Client: An arginine stands out at this site, on a strand beside two aspartates. The target is a Flavobacterium Immunity protein 63 domain-containing protein.

Target sequence: MQYIIRNRIDNEGKMYRVDIDFIPENLSLSAFFSQINLIYYPDFIIDIYSSSSTGYEYISLRMFSDIDWEDQLWIKSVMGRELCLGEIFLHHEFMGDNIISESLFDKILYDYSIKILDTYKEDNNLNNDYINWYQDENGKKNLHWKKDMIHSLSKLSQKIALEKK

Starting 85-residue minibinder: GTVVKVRAYGKEAEVEFKEPVSDEQRSRAKRLLRSAVAFIVDLYDYGVGDKEEKIAAFIDWIARKLGVSRESVARALERVLEAFQ

Backbone model:
Amino acid sequence: MQYIIRNRIDNEGKMYRVDIDFIPENLSLSAFFSQINLIYYPDFIIDIYSSSSTGYEYISLRMFSDIDWEDQLWIKSVMGRELCLGEIFLHHEFMGDNIISESLFDKILYDYSIKILDTYKEDNNLNNDYINWYQDENGKKNLHWKKDMIHSLSKLSQKIALEKK
Amino acid sequence: GTVVKVRAYGKEAEVEFKEPVSDEQRSRAKRLLRSAVAFIVDLYDYGVGDKEEKIAAFIDWIARKLGVSRESVARALERVLEAFQ
Repeated sequence: MQYIIRNRIDNEGKMYRVDIDFIPENLSLSAFFSQINLIYYPDFIIDIYSSSSTGYEYISLRMFSDIDWEDQLWIKSVMGRELCLGEIFLHHEFMGDNIISESLFDKILYDYSIKILDTYKEDNNLNNDYINWYQDENGKKNLHWKKDMIHSLSKLSQKIALEKK
Repeated sequence: GTVVKVRAYGKEAEVEFKEPVSDEQRSRAKRLLRSAVAFIVDLYDYGVGDKEEKIAAFIDWIARKLGVSRESVARALERVLEAFQ
């Protein structure tokens, strides 16, 4: 599986978004990454670092180490088989479902998240309007988003390094 | 009605629901409508097939989560998308 991560700029030269395309094409997997909630993104990375099942609204992820019997019935009903050791089940309610190895997912997430950080960490009038990384859904500012992203990515990098061994 | 502001891609729109919407659900409505905008943009940017069917499913899902009619969600989303043109 190959993938290409890039910025997309609108017709007015504003608003960067981060896209990921897979080869062979996997649109549900692409949408899974592009719709990770940027406000809660550092927490999502920490959950992945911890091998913890997580989710937000219509997107969820199940780790083999963190699922129960009912999750396996659900996964089997949707995918035609149970989740196995070292695998992750990715659920996008509208775009479809995937099973992927945890080590591959961690690597892709790291590369994608580096691009997310590079896109949104700089004070740039073109970038601050899509996600107000200093502002939560109640209007309170998240002044720690950049620091939390850097910290969480450091943790994920450590996990990936251990997975090589 | 209850007014909800939605902000995405450097733009802002105000929408109003006919149904009563609690303060807690107002915050959720803002979040879900913003997610719908992002979802629709992805459908077009990735060239996803069956866009109308997927958008309709997302509208139904939001309506269930908020406890409002699908028509109210569709109208609100239409207003948001129009403002984001």

Consultant: That is the target's Arg17, which pairs with Asp42 and Asp45 on the binder's first helix. Nothing here is measured; all structures and effects on binding are computed.

Client: Does the binder bind better with Asp42→Ser and Lys54→Asp?

Consultant: No, it is predicted to bind worse. Asp42 forms a salt bridge with target Arg17 and hydrogen bonds with target Ser34 and Gln35, while Lys54, on the second helix, rests against target Met95. The variant has no reliable placement, so blaming lost contacts is an inference.

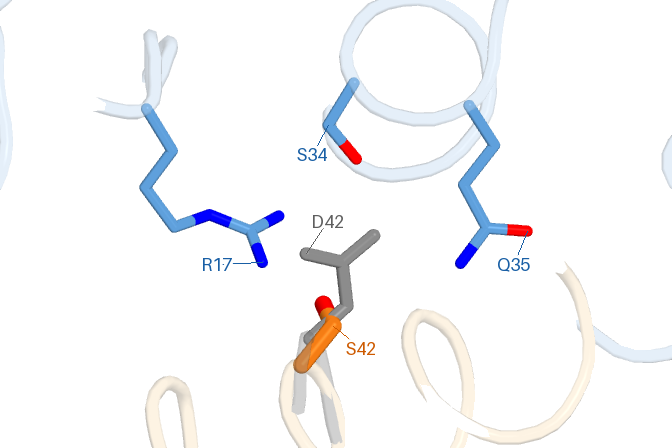
Asp42→Ser overlaid on the earlier pose, with the old side chain gray, the new one orange, and target Arg17, Ser34 and Gln35 blue. The close-ups each come from a single predicted structure, whose polar contacts are dashed; the description keeps to bonds found in a majority of the models.

Client: Rate Ala38→Leu with Phe58→Gln.

Consultant: Most likely harmful, by prediction. Ala38 only grazes target Arg17 and Gln35, but Phe58 lies against target Tyr58 and Phe94. Polar glutamine may suit those rings poorly, though the new geometry is uncertain and either mutation could be responsible.

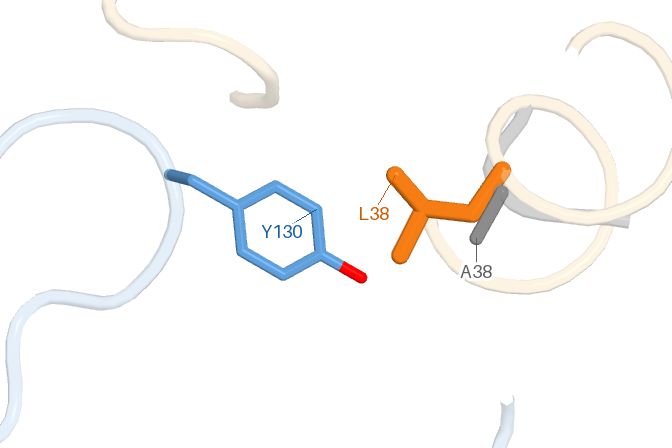
Ala38→Leu overlaid on the earlier pose, with target Tyr130.

Client: Does Ala57→Tyr reduce binding?

Consultant: Yes, predicted binding falls. This second-helix alanine just reaches target Phe94. A bulky ring might crowd that spot, but there is no dependable pose to confirm it.

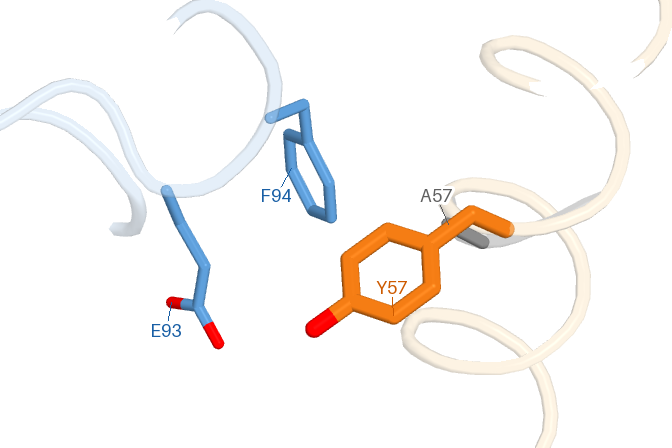
Ala57→Tyr overlaid on the earlier pose, with target Glu93 and Phe94.

Client: Could Leu32→Phe with Arg64→Glu weaken the interaction?

Consultant: Yes, weakening is expected. Leu32, on the first helix, leans on target Glu57, while Arg64 has no lasting target partner. The variant cannot be placed with confidence, and the cause stays open.

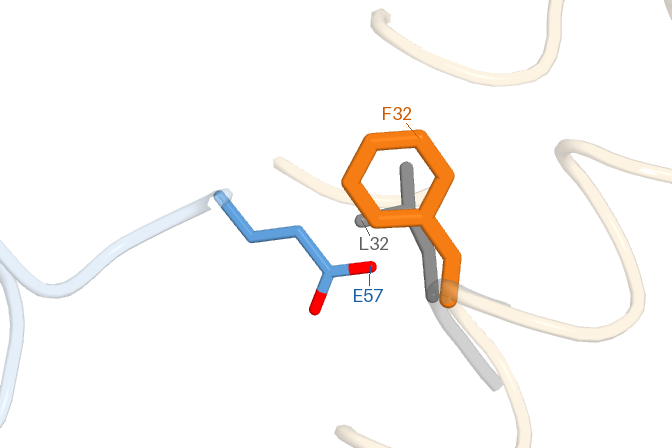
Leu32→Phe, with target Glu57.

Client: What would you expect from Tyr9→Leu with Arg31→Glu?

Consultant: I would expect weaker binding. The binder's loop residue Tyr9 touches target Met15 and hydrogen-bonds to target Arg17. Arg31 forms salt bridges with target Glu57 and Glu137, which a glutamate would plausibly repel, though the new contacts are unresolved.

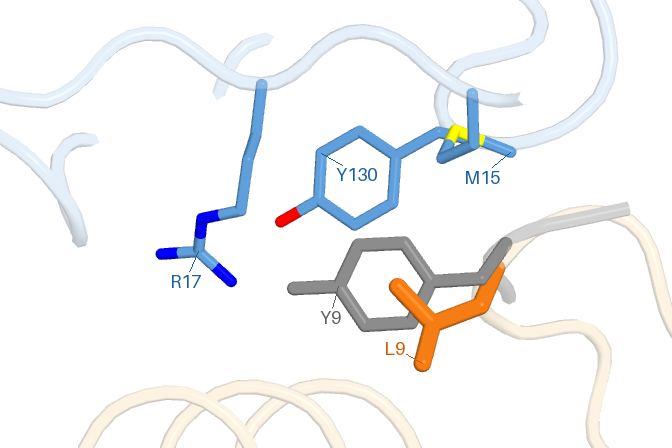
Tyr9→Leu overlaid on the earlier pose, with target Met15, Arg17 and Tyr130.

Client: Is complex formation favoured or disfavoured by Arg28→Pro with Phe58→Leu?

Consultant: Disfavoured in the model, so the starting design remains the current lead. Arg28 merely brushes target Glu57, but proline could distort the first helix, and leucine may cover target Tyr58 and Phe94 less well. Without a trustworthy pose, both are conjecture.

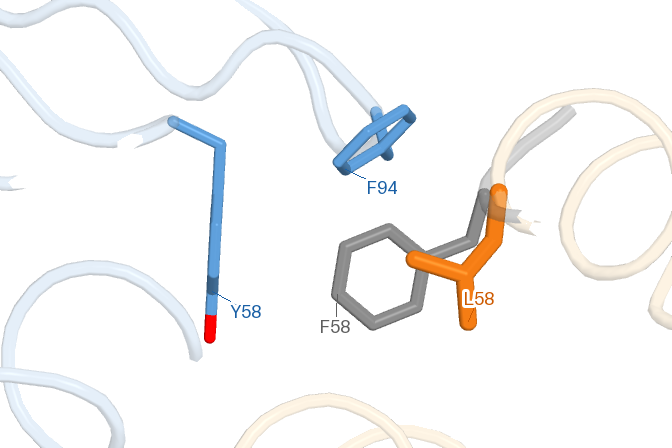
Phe58→Leu overlaid on the earlier pose, with target Tyr58 and Phe94.

Client: Does it bind better with Tyr46→Arg?

Consultant: Yes, far better by prediction, and this becomes the current lead. The first-helix tyrosine rests on target Leu27 and Ser30. Arginine keeps the latter contact and adds a salt bridge to target Asp19, plus hydrogen bonds to the target's Ser34 and Ser30 backbone. Pairing with that acid apparently outweighs sitting near the target's positive Arg17.

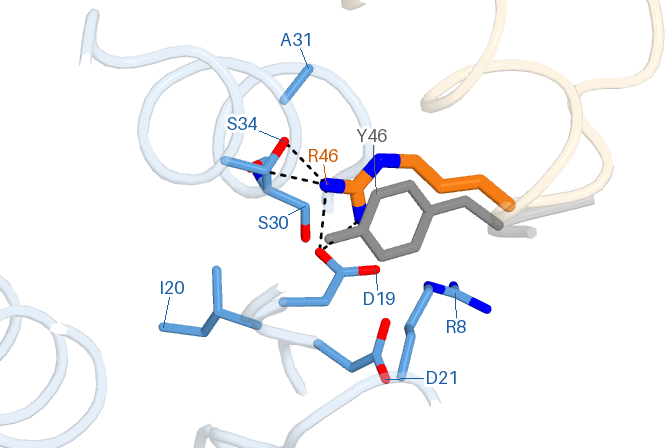
Tyr46→Arg, with target Asp19, Asp21, Ser30 and Ser34.

Client: How do you rate Ala38→Ile with Phe58→Met?

Consultant: Most likely beneficial, the model says, so both join the current lead. Isoleucine reaches target Gln35, where alanine has no steady contact. Methionine keeps target Phe94 but gives up target Tyr58. The branched side chain may fill a gap, though this trial cannot divide the credit.

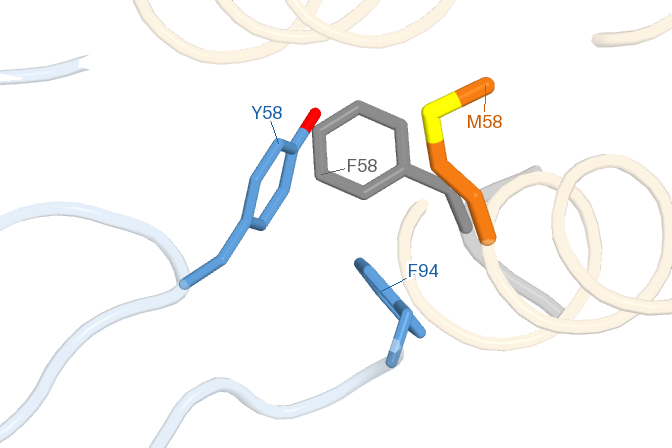
Phe58→Met, with target Tyr58 and Phe94.

Client: Does Phe39→His reduce binding?

Consultant: Yes, modelled binding drops. Phe39, on the first helix, nestles among target Gln35, Tyr58, His92, Phe94 and Met95. Histidine gains a hydrogen bond to target Gln35 but loses target Tyr58 and His92, suggesting that a larger, nonpolar ring fits better in this design.

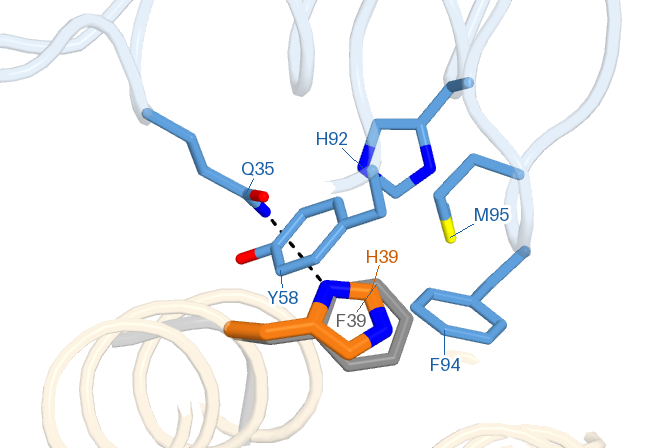
Phe39→His, with target Gln35, Tyr58, His92, Phe94 and Met95.

Client: Could Phe39→His together with Lys54→Val weaken the interaction?

Consultant: Unlikely; computed binding stays similar, and the current lead stands. Histidine here touches target His92 and Met95. Valine keeps lysine's contact with target Met95 but loses its hydrogen bond to the target's Phe94 backbone. Histidine's cost thus seems to depend on context, though the contacts do not explain the recovery.

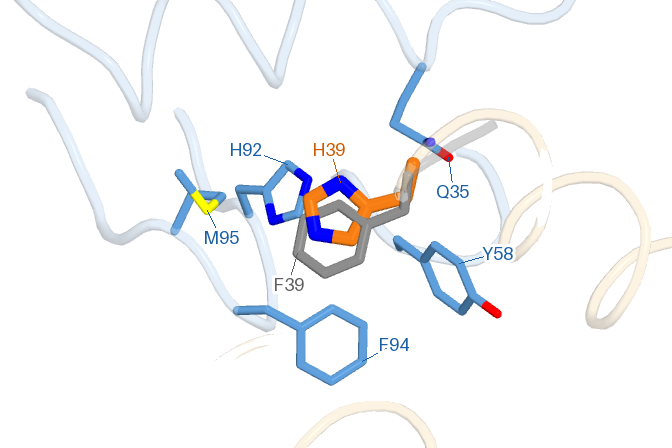
Phe39→His, with target Gln35, Tyr58, His92, Phe94 and Met95.

Client: What should Ser35→Phe with Asp45→Gln do to binding strength?

Consultant: Probably weaken it, by prediction. Phenylalanine keeps serine's neighbours, target Glu57 and Tyr58, and adds target Asn37 and Tyr56. Glutamine hydrogen-bonds to target Arg17 but forfeits aspartate's salt bridges to target Arg8 and Arg17. The extra packing may not repay the lost charge pairing.

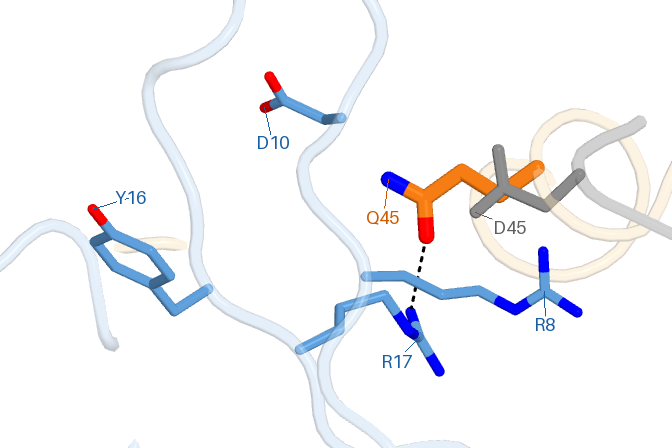
Asp45→Gln, with target Arg8, Asp10, Tyr16 and Arg17.

Client: Do Asp42→Ser and Leu43→Tyr favour or disfavour the complex?

Consultant: They strongly disfavour it in the model. Tyrosine meets target Met95 just as leucine does, but serine loses the salt bridge to target Arg17 and the hydrogen bond to target Ser34. Binder Asp45 also loses contacts with target Arg8. Both trials removing Asp42 fare worse, which suggests the acid matters, though neither isolates it.

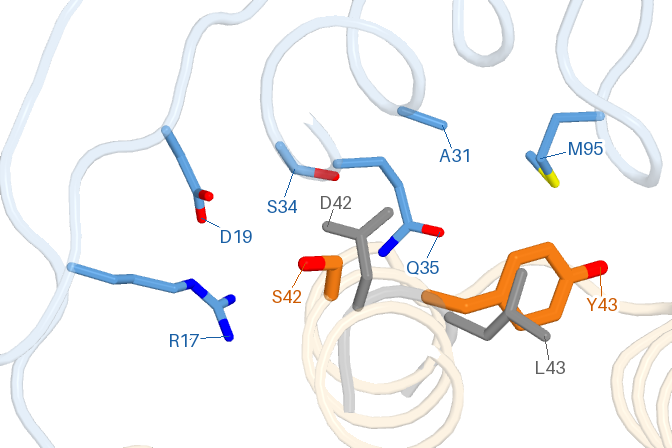
Asp42→Ser and Leu43→Tyr, with target Arg17, Ser34 and Met95.

Client: Is binding better with Ile38→Val?

Consultant: No, it is predicted to be about the same, so isoleucine stays. Both touch target Gln35, and the smaller branched side chain appears sufficient.

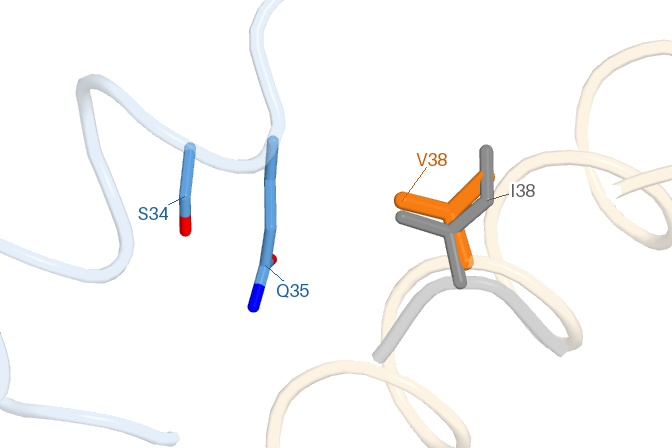
Ile38→Val, with target Ser34 and Gln35.

Client: Rate Val15→Leu with Arg28→His.

Consultant: Most likely beneficial, as computed, and both enter the current lead. Neither position 15, on the binder's second strand, nor 28, on its first helix, holds a steady target contact before or after. The contacts leave this gain unexplained.

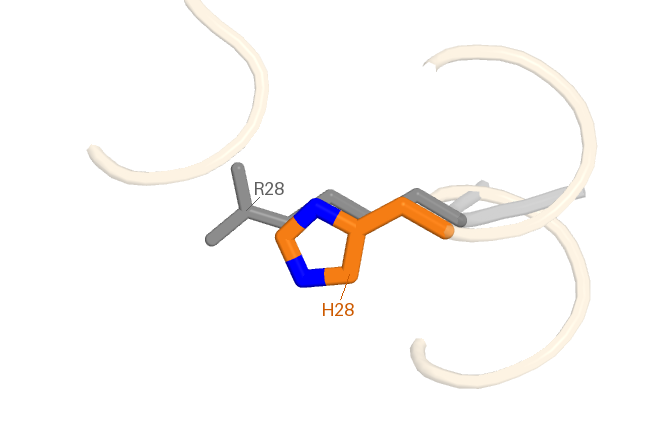
Arg28→His, with no target residue near enough to draw.

Client: Does Ser27→Arg reduce binding?

Consultant: No, predicted binding holds, though the mutation is not carried forward. This first-helix position trades a hydrogen bond to target Asn138 for packing against target Glu137, seemingly an even exchange.

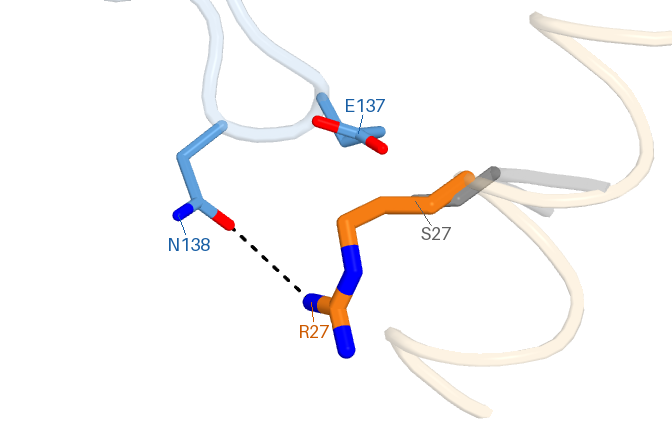
Ser27→Arg, with target Glu137 and Asn138.

Client: Could Gly10→Phe with Leu32→Gly weaken the interaction?

Consultant: Yes, that is the prediction. The loop glycine skims target Asp129, and phenylalanine finds no steady partner there. Position 32 largely lets go of target Glu57, and binder Tyr9 loses its packing against target Arg17 and Tyr130. Removing a loop glycine or putting one in a helix could also strain the fold.

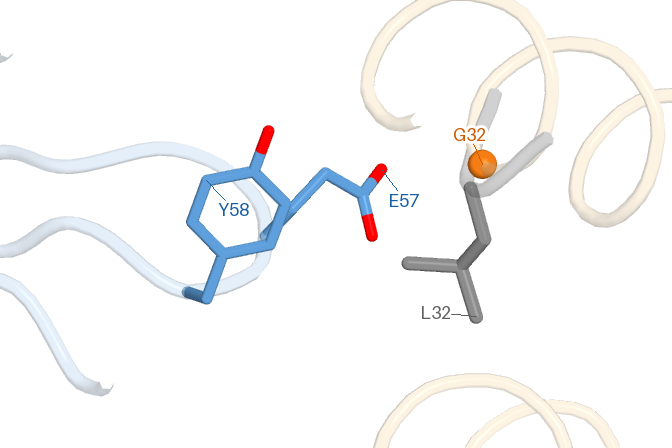
Leu32→Gly, with target Glu57 and Tyr58.

Client: What would you expect from Arg46→Tyr with Met58→Tyr?

Consultant: Much weaker binding is expected. Tyrosine at 46 touches target Asp19, Leu27 and Ser30 but cannot make arginine's salt bridges to target Asp19 and Asp21. Tyrosine at 58 keeps target Phe94 and adds the target's own Tyr58. Given the large effect of Tyr46→Arg alone, its reversal is the likelier cause.

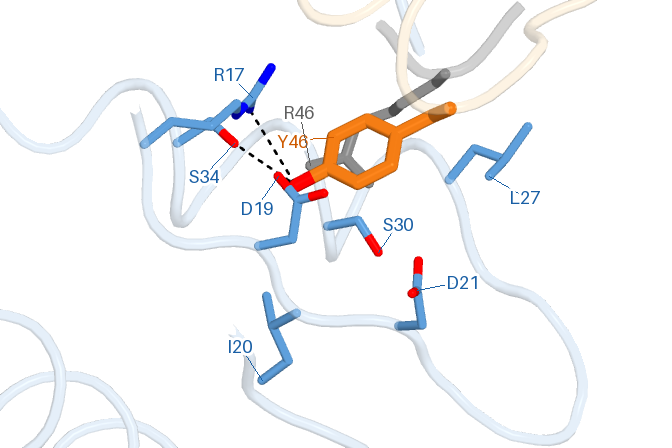
Arg46→Tyr, with target Asp19, Asp21, Leu27 and Ser30.

Client: Which design is best overall?

Consultant: The one carrying Val15→Leu, Arg28→His, Ala38→Ile, Tyr46→Arg and Phe58→Met. It is predicted to bind far better than the start, with a confidently modelled interface.

Final sequence: GTVVKVRAYGKEAELEFKEPVSDEQRSHAKRLLRSAVIFIVDLYDRGVGDKEEKIAAMIDWIARKLGVSRESVARALERVLEAFQ

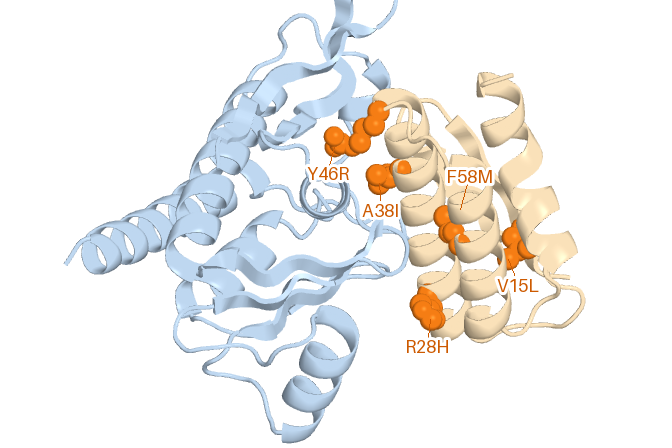
The final complex, target pale blue and binder pale orange, with side chains that differ from the start as orange spheres.

Client: What does this target want from a binder?

Consultant: The predictions favour matched charges along the first helix. The clearest case is arginine at binder position 46, facing target Asp19 and Asp21. Aspartates at 42 and 45 complement target Arg17, although their support comes from paired mutations.

They also favour nonpolar cover for target Tyr58, Phe94 and Met95, supplied by binder Phe39, Leu43, Met58 and the unvaried Trp61. Isoleucine or valine at 38 suits target Gln35, and alanine at 57 fares better than tyrosine.

They argue against removing the charges at 42, 45 or 46, or placing histidine alone at 39. More tentatively, they discourage an acid at 31, glutamine at 58, and proline or glycine within the first helix.